# Designing a minibinder for a Streptosporangiales N-acetyltransferase domain

The target was an N-acetyltransferase domain-containing protein from Streptosporangiales.

Target sequence: MIITAHGTAYEITYAVAPYPGEATDYHRFQARTDTGQIASELYVAMDTLVIANVETASPYRGEGIATRLYQAALTRLGTVLHARPAHRTPEGDAWAASVGGDSEDADAAEDELEEVYA

Starting binder: SLYEKLKELGVEIYQNEQGIIQIKLETKNDYIYIIIEELEKGIDIEIYYFDKKNNEFKSLRESKNNPEYYIIVKTEEEAVEVIKEVIKEAEENQ

All structures and binding effects here were computed, and only experiments could confirm them.

## The binder's loops and the contacts around target Val16 and Pro20

The first mutant changed binder isoleucine 20 to leucine, arginine 61 to valine and asparagine 65 to glutamine, and it was a far poorer predicted binder than the starting design. In the original, Ile20 lay against target Ala17, while Asn65 made a backbone hydrogen bond to target Gln37 and touched target Pro59. Valine removed a positive charge near the target's own Arg61, but no reliable pose emerged to show what had gone wrong. The start remained the incumbent.

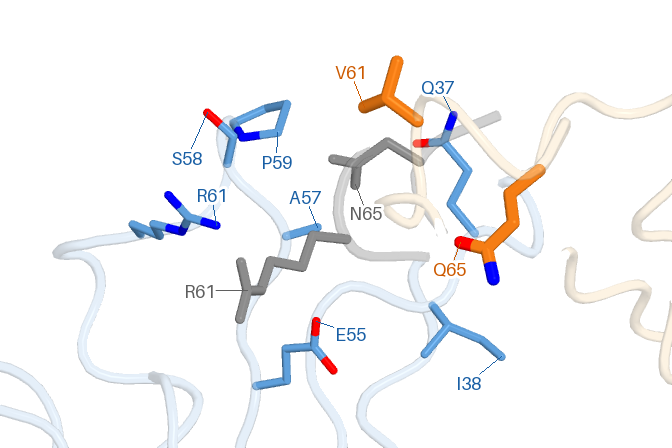
Arginine 61 to valine and asparagine 65 to glutamine, overlaid on the earlier pose near target Gln37, Pro59 and Arg61, with old side chains gray, new ones orange and target residues blue. Throughout, dashed lines are the polar contacts of just the one model drawn; the description keeps to bonds found in a majority of the models.

Changing glutamine 18 to asparagine and tyrosine 48 to proline was expected to reduce affinity sharply. The binder's loop residue Gln18 had rested on target Val16, and its Tyr48, in strand 4, on target Pro20. Proline removes the aromatic ring and suits a strand badly, which may explain why this complex could not be modelled with confidence.

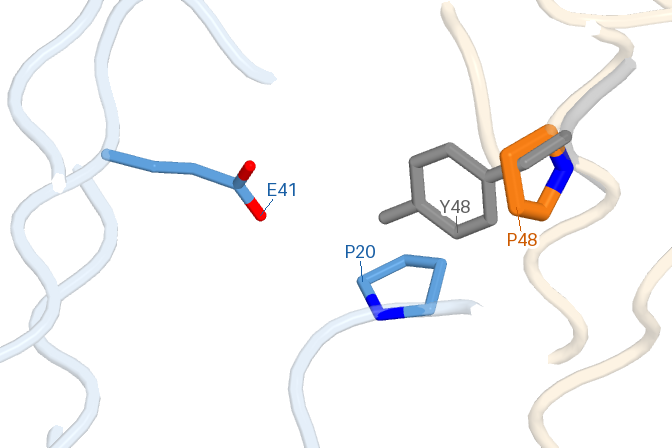
Tyrosine 48 to proline, overlaid on the earlier pose beside target Pro20 and Glu41.

With asparagine 16 changed to lysine and phenylalanine 57 to methionine, the design was a much poorer predicted binder. Binder Asn16, in strand 1, had hydrogen-bonded to target Asp25 and the backbone of target Val16, while binder Phe57 covered target Tyr19 and Pro20. Lysine might pair with an aspartate, but it is much longer than asparagine, and no dependable pose was found.

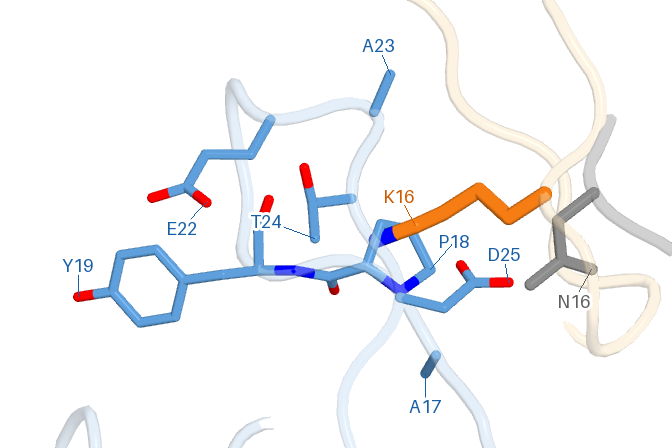
Asparagine 16 to lysine, superimposed on the earlier pose near target Pro18, Glu22 and Asp25.

Asparagine 16 to tryptophan, paired with proline 67 to tyrosine, was also expected to reduce affinity greatly. Binder Pro67 had only grazed target Gln37, so the more obvious suspect was the bulky indole replacing a small hydrogen-bonding amide. The placement was too uncertain to confirm this.

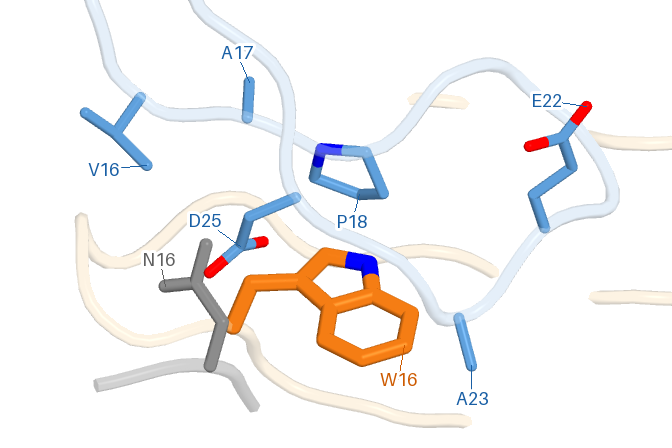
Asparagine 16 to tryptophan, with target Val16, Pro18 and Asp25.

The mutant carrying asparagine 16 to aspartate and tyrosine 48 to histidine was a far poorer predicted binder, again without a trustworthy pose. Aspartate keeps asparagine's shape but cannot normally donate a hydrogen bond, and it would bring negative charge toward target Asp25. Histidine offers target Pro20 a smaller, more polar ring. Either could have contributed.

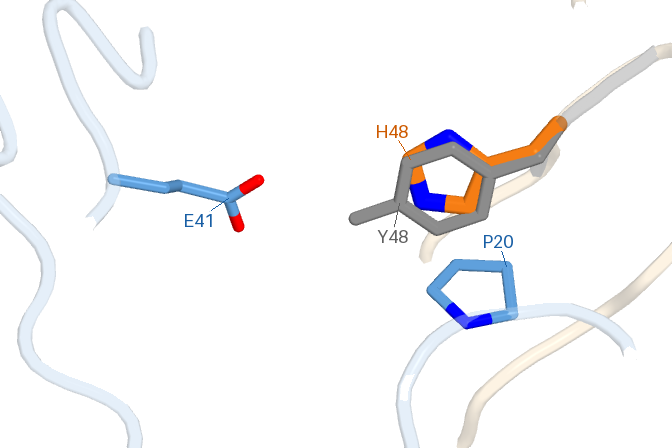
Tyrosine 48 to histidine, overlaid on the earlier pose next to target Pro20 and Glu41.

## The central strands against target Pro18 and Arg28

Glutamate 37 to glutamine and glutamate 68 to glycine together were expected to enhance affinity substantially. Binder Glu37, in strand 3, had formed a salt bridge with target Arg28; the glutamine only brushed that residue and target Ala15 to Ala17. The loop's new Gly68 lightly met target Gln37 and Ile38, where the glutamate had made no lasting contact.

The whole binder shifted. Its Asn16 let go of target Val16 and its Ile20 left target Ala17, while its Ile20, Gln22 and Ile35 all settled on target Pro18. Giving up the salt bridge may have allowed a better fit, though the glycine could also have helped. This mutant became the incumbent.

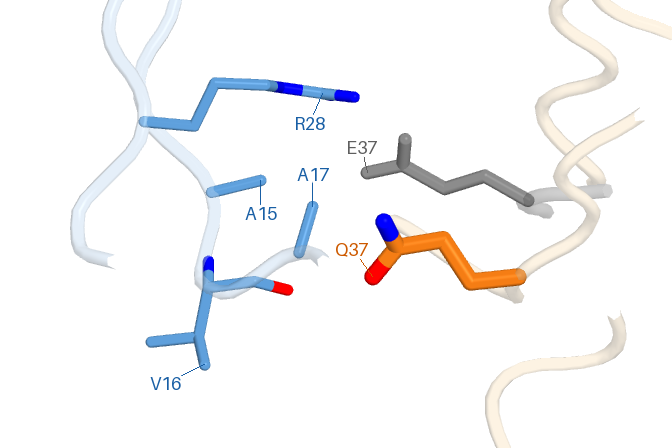
Glutamate 37 to glutamine, with target Ala15, Val16, Ala17 and Arg28.

Against this incumbent, leucine 39 to threonine with tyrosine 48 to serine gave a poorer predicted binder. Binder Leu39 had leaned on target Ala15, which the shorter threonine no longer held. Binder Tyr48 now spanned target Pro20, Ile38 and Glu41 and hydrogen-bonded to target Gln30 and Glu41, whereas serine kept only Pro20. Serine has a hydroxyl too, but apparently needed the ring's length to deliver it.

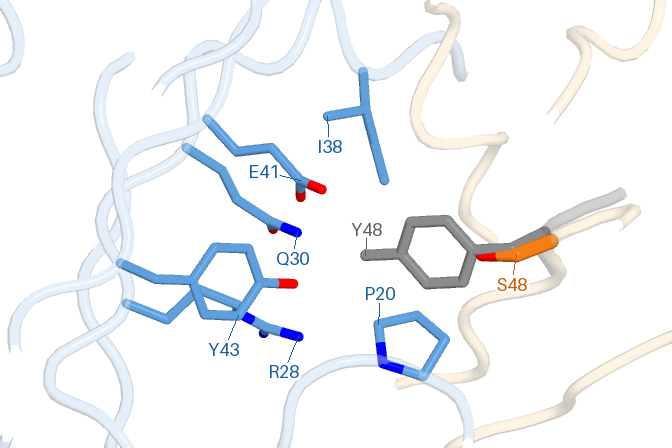
Tyrosine 48 to serine, among target Pro20, Gln30, Ile38 and Glu41.

A large reduction in affinity was expected from glutamine 22 to isoleucine and isoleucine 35 to aspartate. Binder Gln22, in strand 2, had hydrogen-bonded to the backbone of target Gly21 and Glu22, which an isoleucine side chain cannot do. Binder Ile35 had nestled against target Pro18 and Pro20, and aspartate held neither, as one might expect of a charge facing nonpolar rings. The pose moved, and binder Asn16 also lost target Asp25.

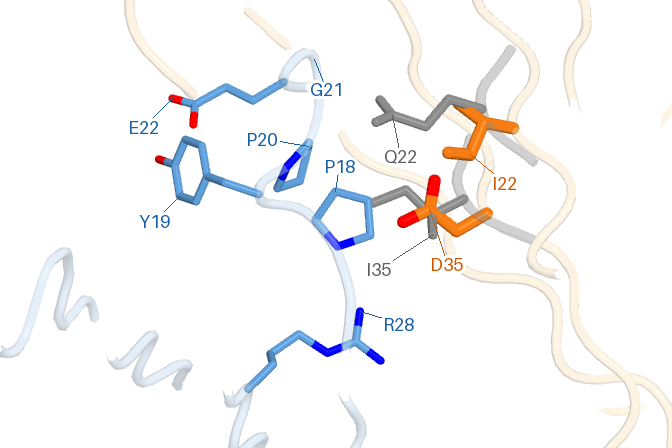
Glutamine 22 to isoleucine and isoleucine 35 to aspartate, along target Pro18 to Glu22.

The next mutant combined glutamine 37 to glutamate, glutamate 46 to threonine and leucine 60 to phenylalanine, and was a much poorer predicted binder. Binder Glu37 regained target Arg28, but Thr46 gave up the glutamate's salt bridges to target Arg28 and Arg32. Binder Phe60 spread beyond the leucine's contact with target Ala57 onto target Ile38, Ser40, Glu41 and Glu55. That extra surface evidently did not compensate, and binder Gln22 and Ile35 also came off target Pro18.

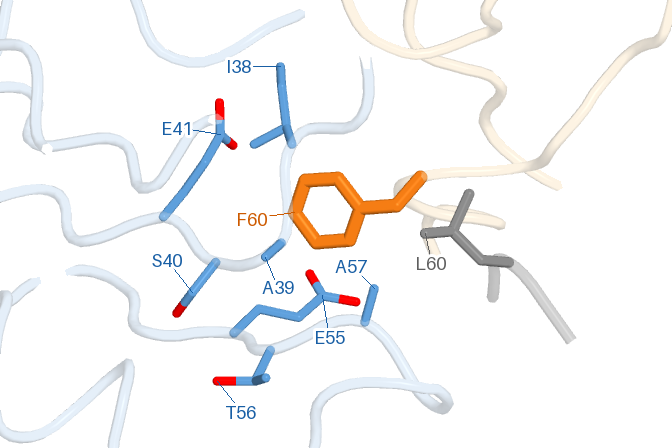
Leucine 60 to phenylalanine near target Ile38, Glu41, Glu55 and Ala57, with the old binder overlaid on the new pose.

## Strands 4 and 5 against the target's arginines and proline loop

Glutamate 46 to aspartate, arginine 61 to asparagine and asparagine 66 to serine were jointly expected to enhance affinity. Binder Asp46 retained the salt bridges to target Arg28 and Arg32 and the contact with target Ile38, and it added a hydrogen bond to target Gln30, despite lying near the like-charged target Glu41. Binder Asn61 lost the arginine's contact with target Pro59, and position 66 stayed clear of the target. The shorter acid plausibly fitted better, although it was not tested alone. All three changes passed into the new incumbent.

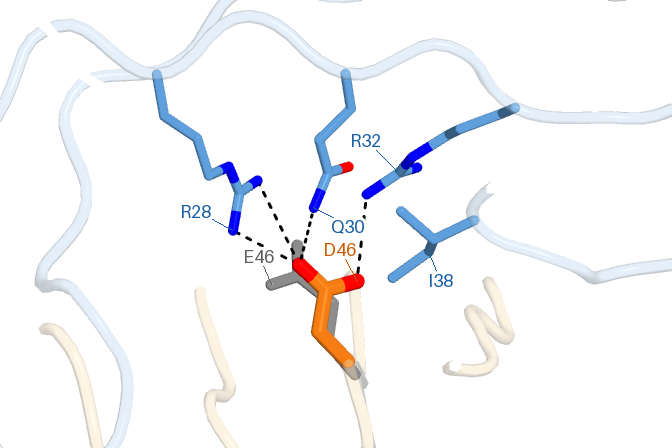
Glutamate 46 to aspartate, with target Arg28, Gln30, Arg32 and Ile38.

Isoleucine 20 to proline and phenylalanine 57 to methionine left predicted affinity essentially unchanged. The proline still met target Pro18, while the methionine kept target Tyr19 but lost target Pro20, as did binder Ile35. Binder Phe50 picked up both Tyr19 and Pro20, perhaps making up the difference. This tolerance hinted that Lys16 had been the problem in the earlier Met57 mutant, though the background differed. The incumbent stayed.

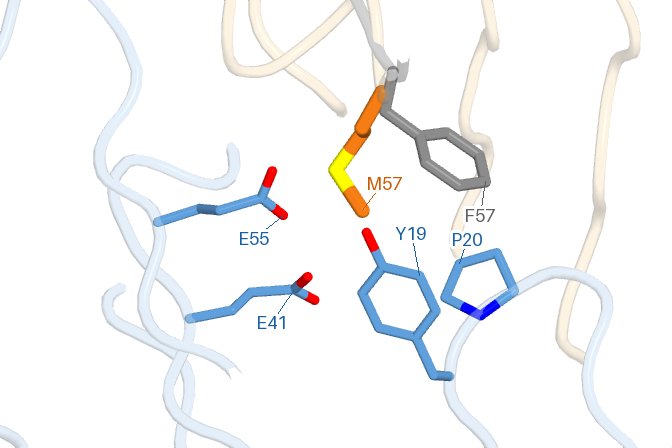
Phenylalanine 57 to methionine, beside target Tyr19 and Pro20.

Changing aspartate 46 to serine and tyrosine 48 to histidine produced a poorer predicted binder. The uncharged serine only skimmed target Arg28, Arg32 and Ile38. Histidine stayed on target Pro20 but lost the tyrosine's packing on target Ile38 and its hydrogen bonds to target Gln30, Glu41 and, in this incumbent, Tyr43. These neighbours on strand 4 had served the same polar patch, so the cost could not be divided between them.

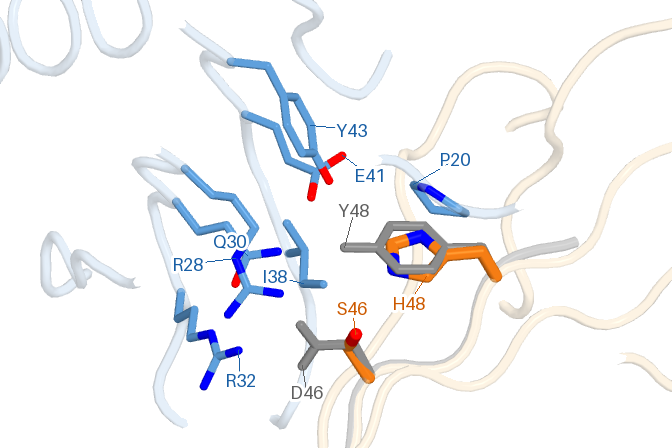
Aspartate 46 to serine and tyrosine 48 to histidine, facing target Pro20, Arg28, Gln30, Arg32 and Glu41.

Asparagine 16 to tyrosine with tyrosine 48 to phenylalanine was expected to reduce affinity severely. Binder Phe48 preserved the ring's packing but, lacking a hydroxyl, none of its hydrogen bonds. Binder Tyr16 traded the bond to target Asp25 for packing on target Pro18 and Ala23 and a bond to the backbone of target Glu22. Binder Gln22 lost its own hold on Pro18 and Glu22, suggesting that the new ring had displaced a useful neighbour.

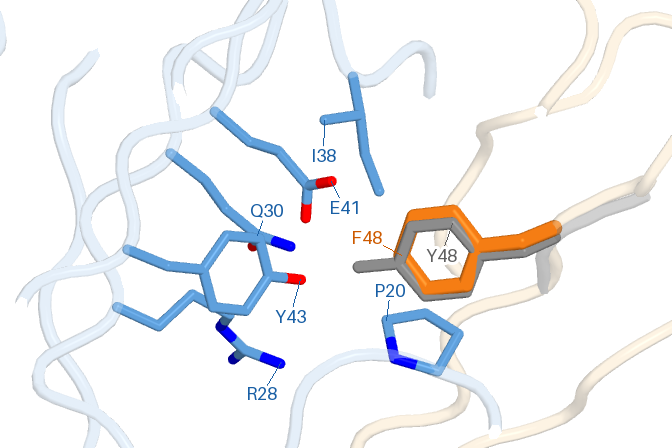
Tyrosine 48 to phenylalanine, with target Pro20, Gln30, Glu41 and Tyr43.

## Binder strands 3 and 4 across target Val16, Arg28 and Arg32

A far poorer predicted binder resulted from glutamine 37 to histidine, aspartate 44 to glycine and isoleucine 72 to alanine. In the incumbent, binder Gln37 hydrogen-bonded to the backbone of target Val16; histidine turned to target Arg28 instead. Gly44 lost the aspartate's salt bridge to target Arg32, and Ala72 the isoleucine's faint contact with it. Glycine may also have loosened strand 4, and packing on target Ala15, Pro18 and Pro20 thinned.

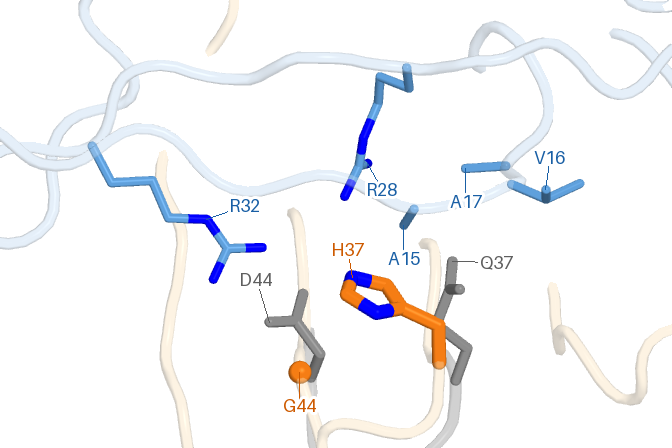
Glutamine 37 to histidine and aspartate 44 to glycine, with target Val16, Arg28 and Arg32.

Glutamine 37 to glutamate, this time with glutamate 56 to arginine and asparagine 65 to leucine, was expected to reduce affinity greatly. Binder positions 56 and 65 had no persistent target contact before or after. Binder Glu37 re-formed its salt bridge with target Arg28, and the pose slid toward the starting arrangement: binder Asn16 and Gln18 returned to target Val16, while binder Ile20, Gln22 and Ile35 left target Pro18. Both mutants restoring this glutamate thus lost Pro18 packing, suggesting that an attractive ion pair held the binder in a less favorable position.

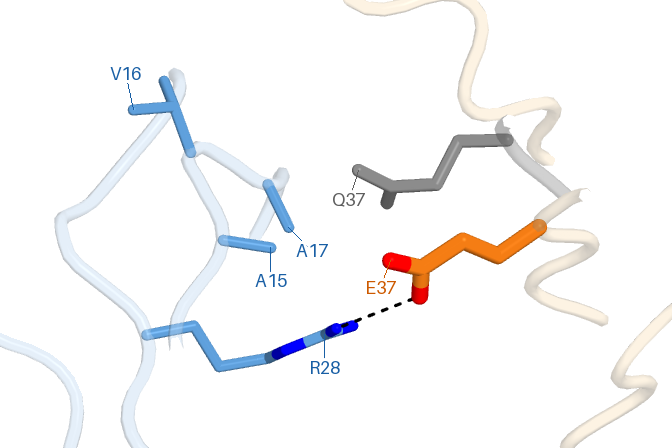
Glutamine 37 to glutamate, near target Ala15, Val16, Ala17 and Arg28.

Aspartate 46 to alanine and glutamate 62 to proline made a poorer predicted binder. Binder position 62 had no stable target contact in either form. Ala46 lost the salt bridges to target Arg28 and Arg32 and the hydrogen bond to target Gln30, and binder Gln37 bonding to Arg28 apparently did not compensate. With the threonine and serine mutants, this pointed to a need for negative charge at position 46.

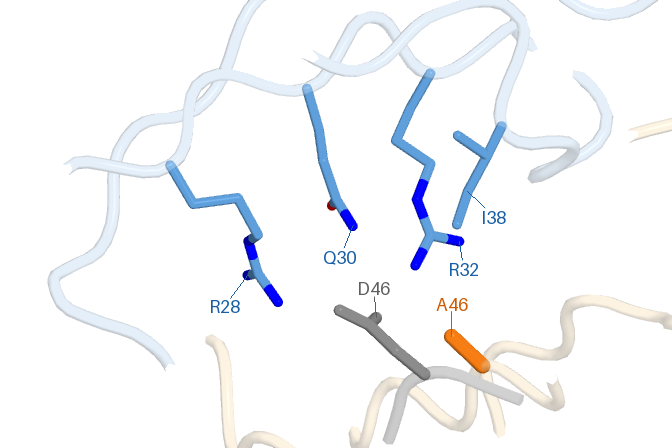
Aspartate 46 to alanine, with target Arg28, Gln30, Arg32 and Ile38.

Glutamine 18 to valine and aspartate 44 to lysine were expected to reduce affinity drastically. Binder Gln18 had made only glancing contact with target Asp25, whereas binder Asp44 had been paired with target Arg32. Lysine would turn that attraction into repulsion, the likelier explanation, although the mutant had no reliable pose to inspect.

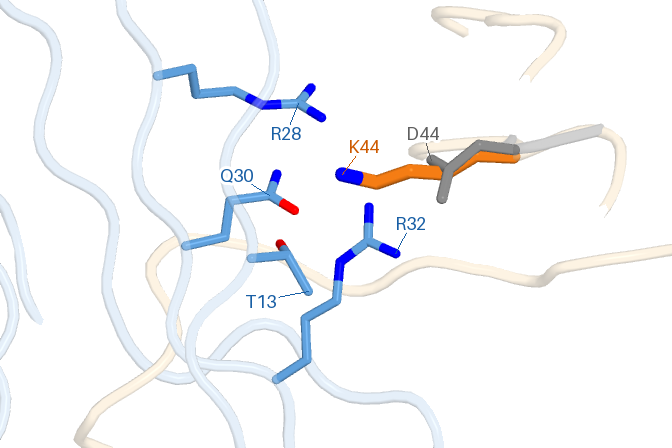
Aspartate 44 to lysine, superimposed on the earlier pose near target Arg28, Gln30 and Arg32.

## What the target wants from a binder

The best design was the incumbent carrying Gln37, Asp46, Asn61, Ser66 and Gly68. It was a far better predicted binder than the start, with a confidently modelled interface.

Final binder: SLYEKLKELGVEIYQNEQGIIQIKLETKNDYIYIIIQELEKGIDIDIYYFDKKNNEFKSLNESKNSPGYYIIVKTEEEAVEVIKEVIKEAEENQ

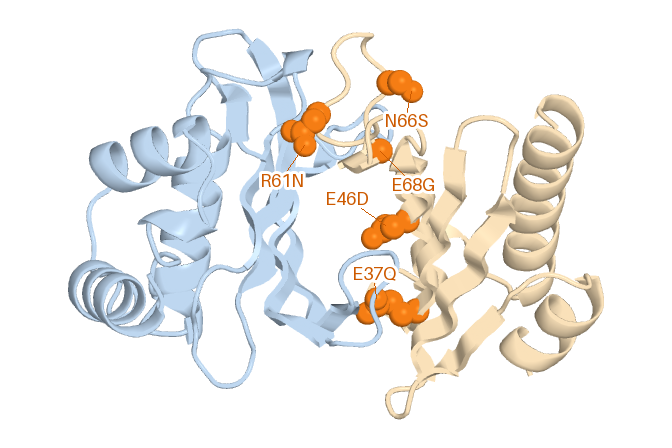
The final complex, with the target pale blue, the binder pale orange and side chains that differ from the start as orange spheres.

Because changes came in groups, the preferences of single positions remain inferences. The predictions favor acids at binder positions 44 and 46, with aspartate at 46, facing target Arg32 and Arg28. They favor tyrosine at 48, whose ring lay on target Pro20 and Ile38 while its hydroxyl reached target Gln30, Glu41 and Tyr43.

Around target Pro18 and Pro20, they favor nonpolar side chains such as binder Ile20, Ile35 and Phe57, with some latitude at 20 and 57. Neutral amides suited binder positions 16, 22 and 37, bonding to target Asp25 or the target's backbone. Binder Gly68 and Tyr70 added backbone hydrogen bonds to target Ile38 and Gly36, and binder Leu39 covered target Ala15.

The predictions argue against bulk or charge at binder position 16, an acid at 35, removing the negative charge at 44 or 46, and trimming Tyr48. They also disfavor glutamate at 37, whose salt bridge to target Arg28 repeatedly came with less packing on target Pro18.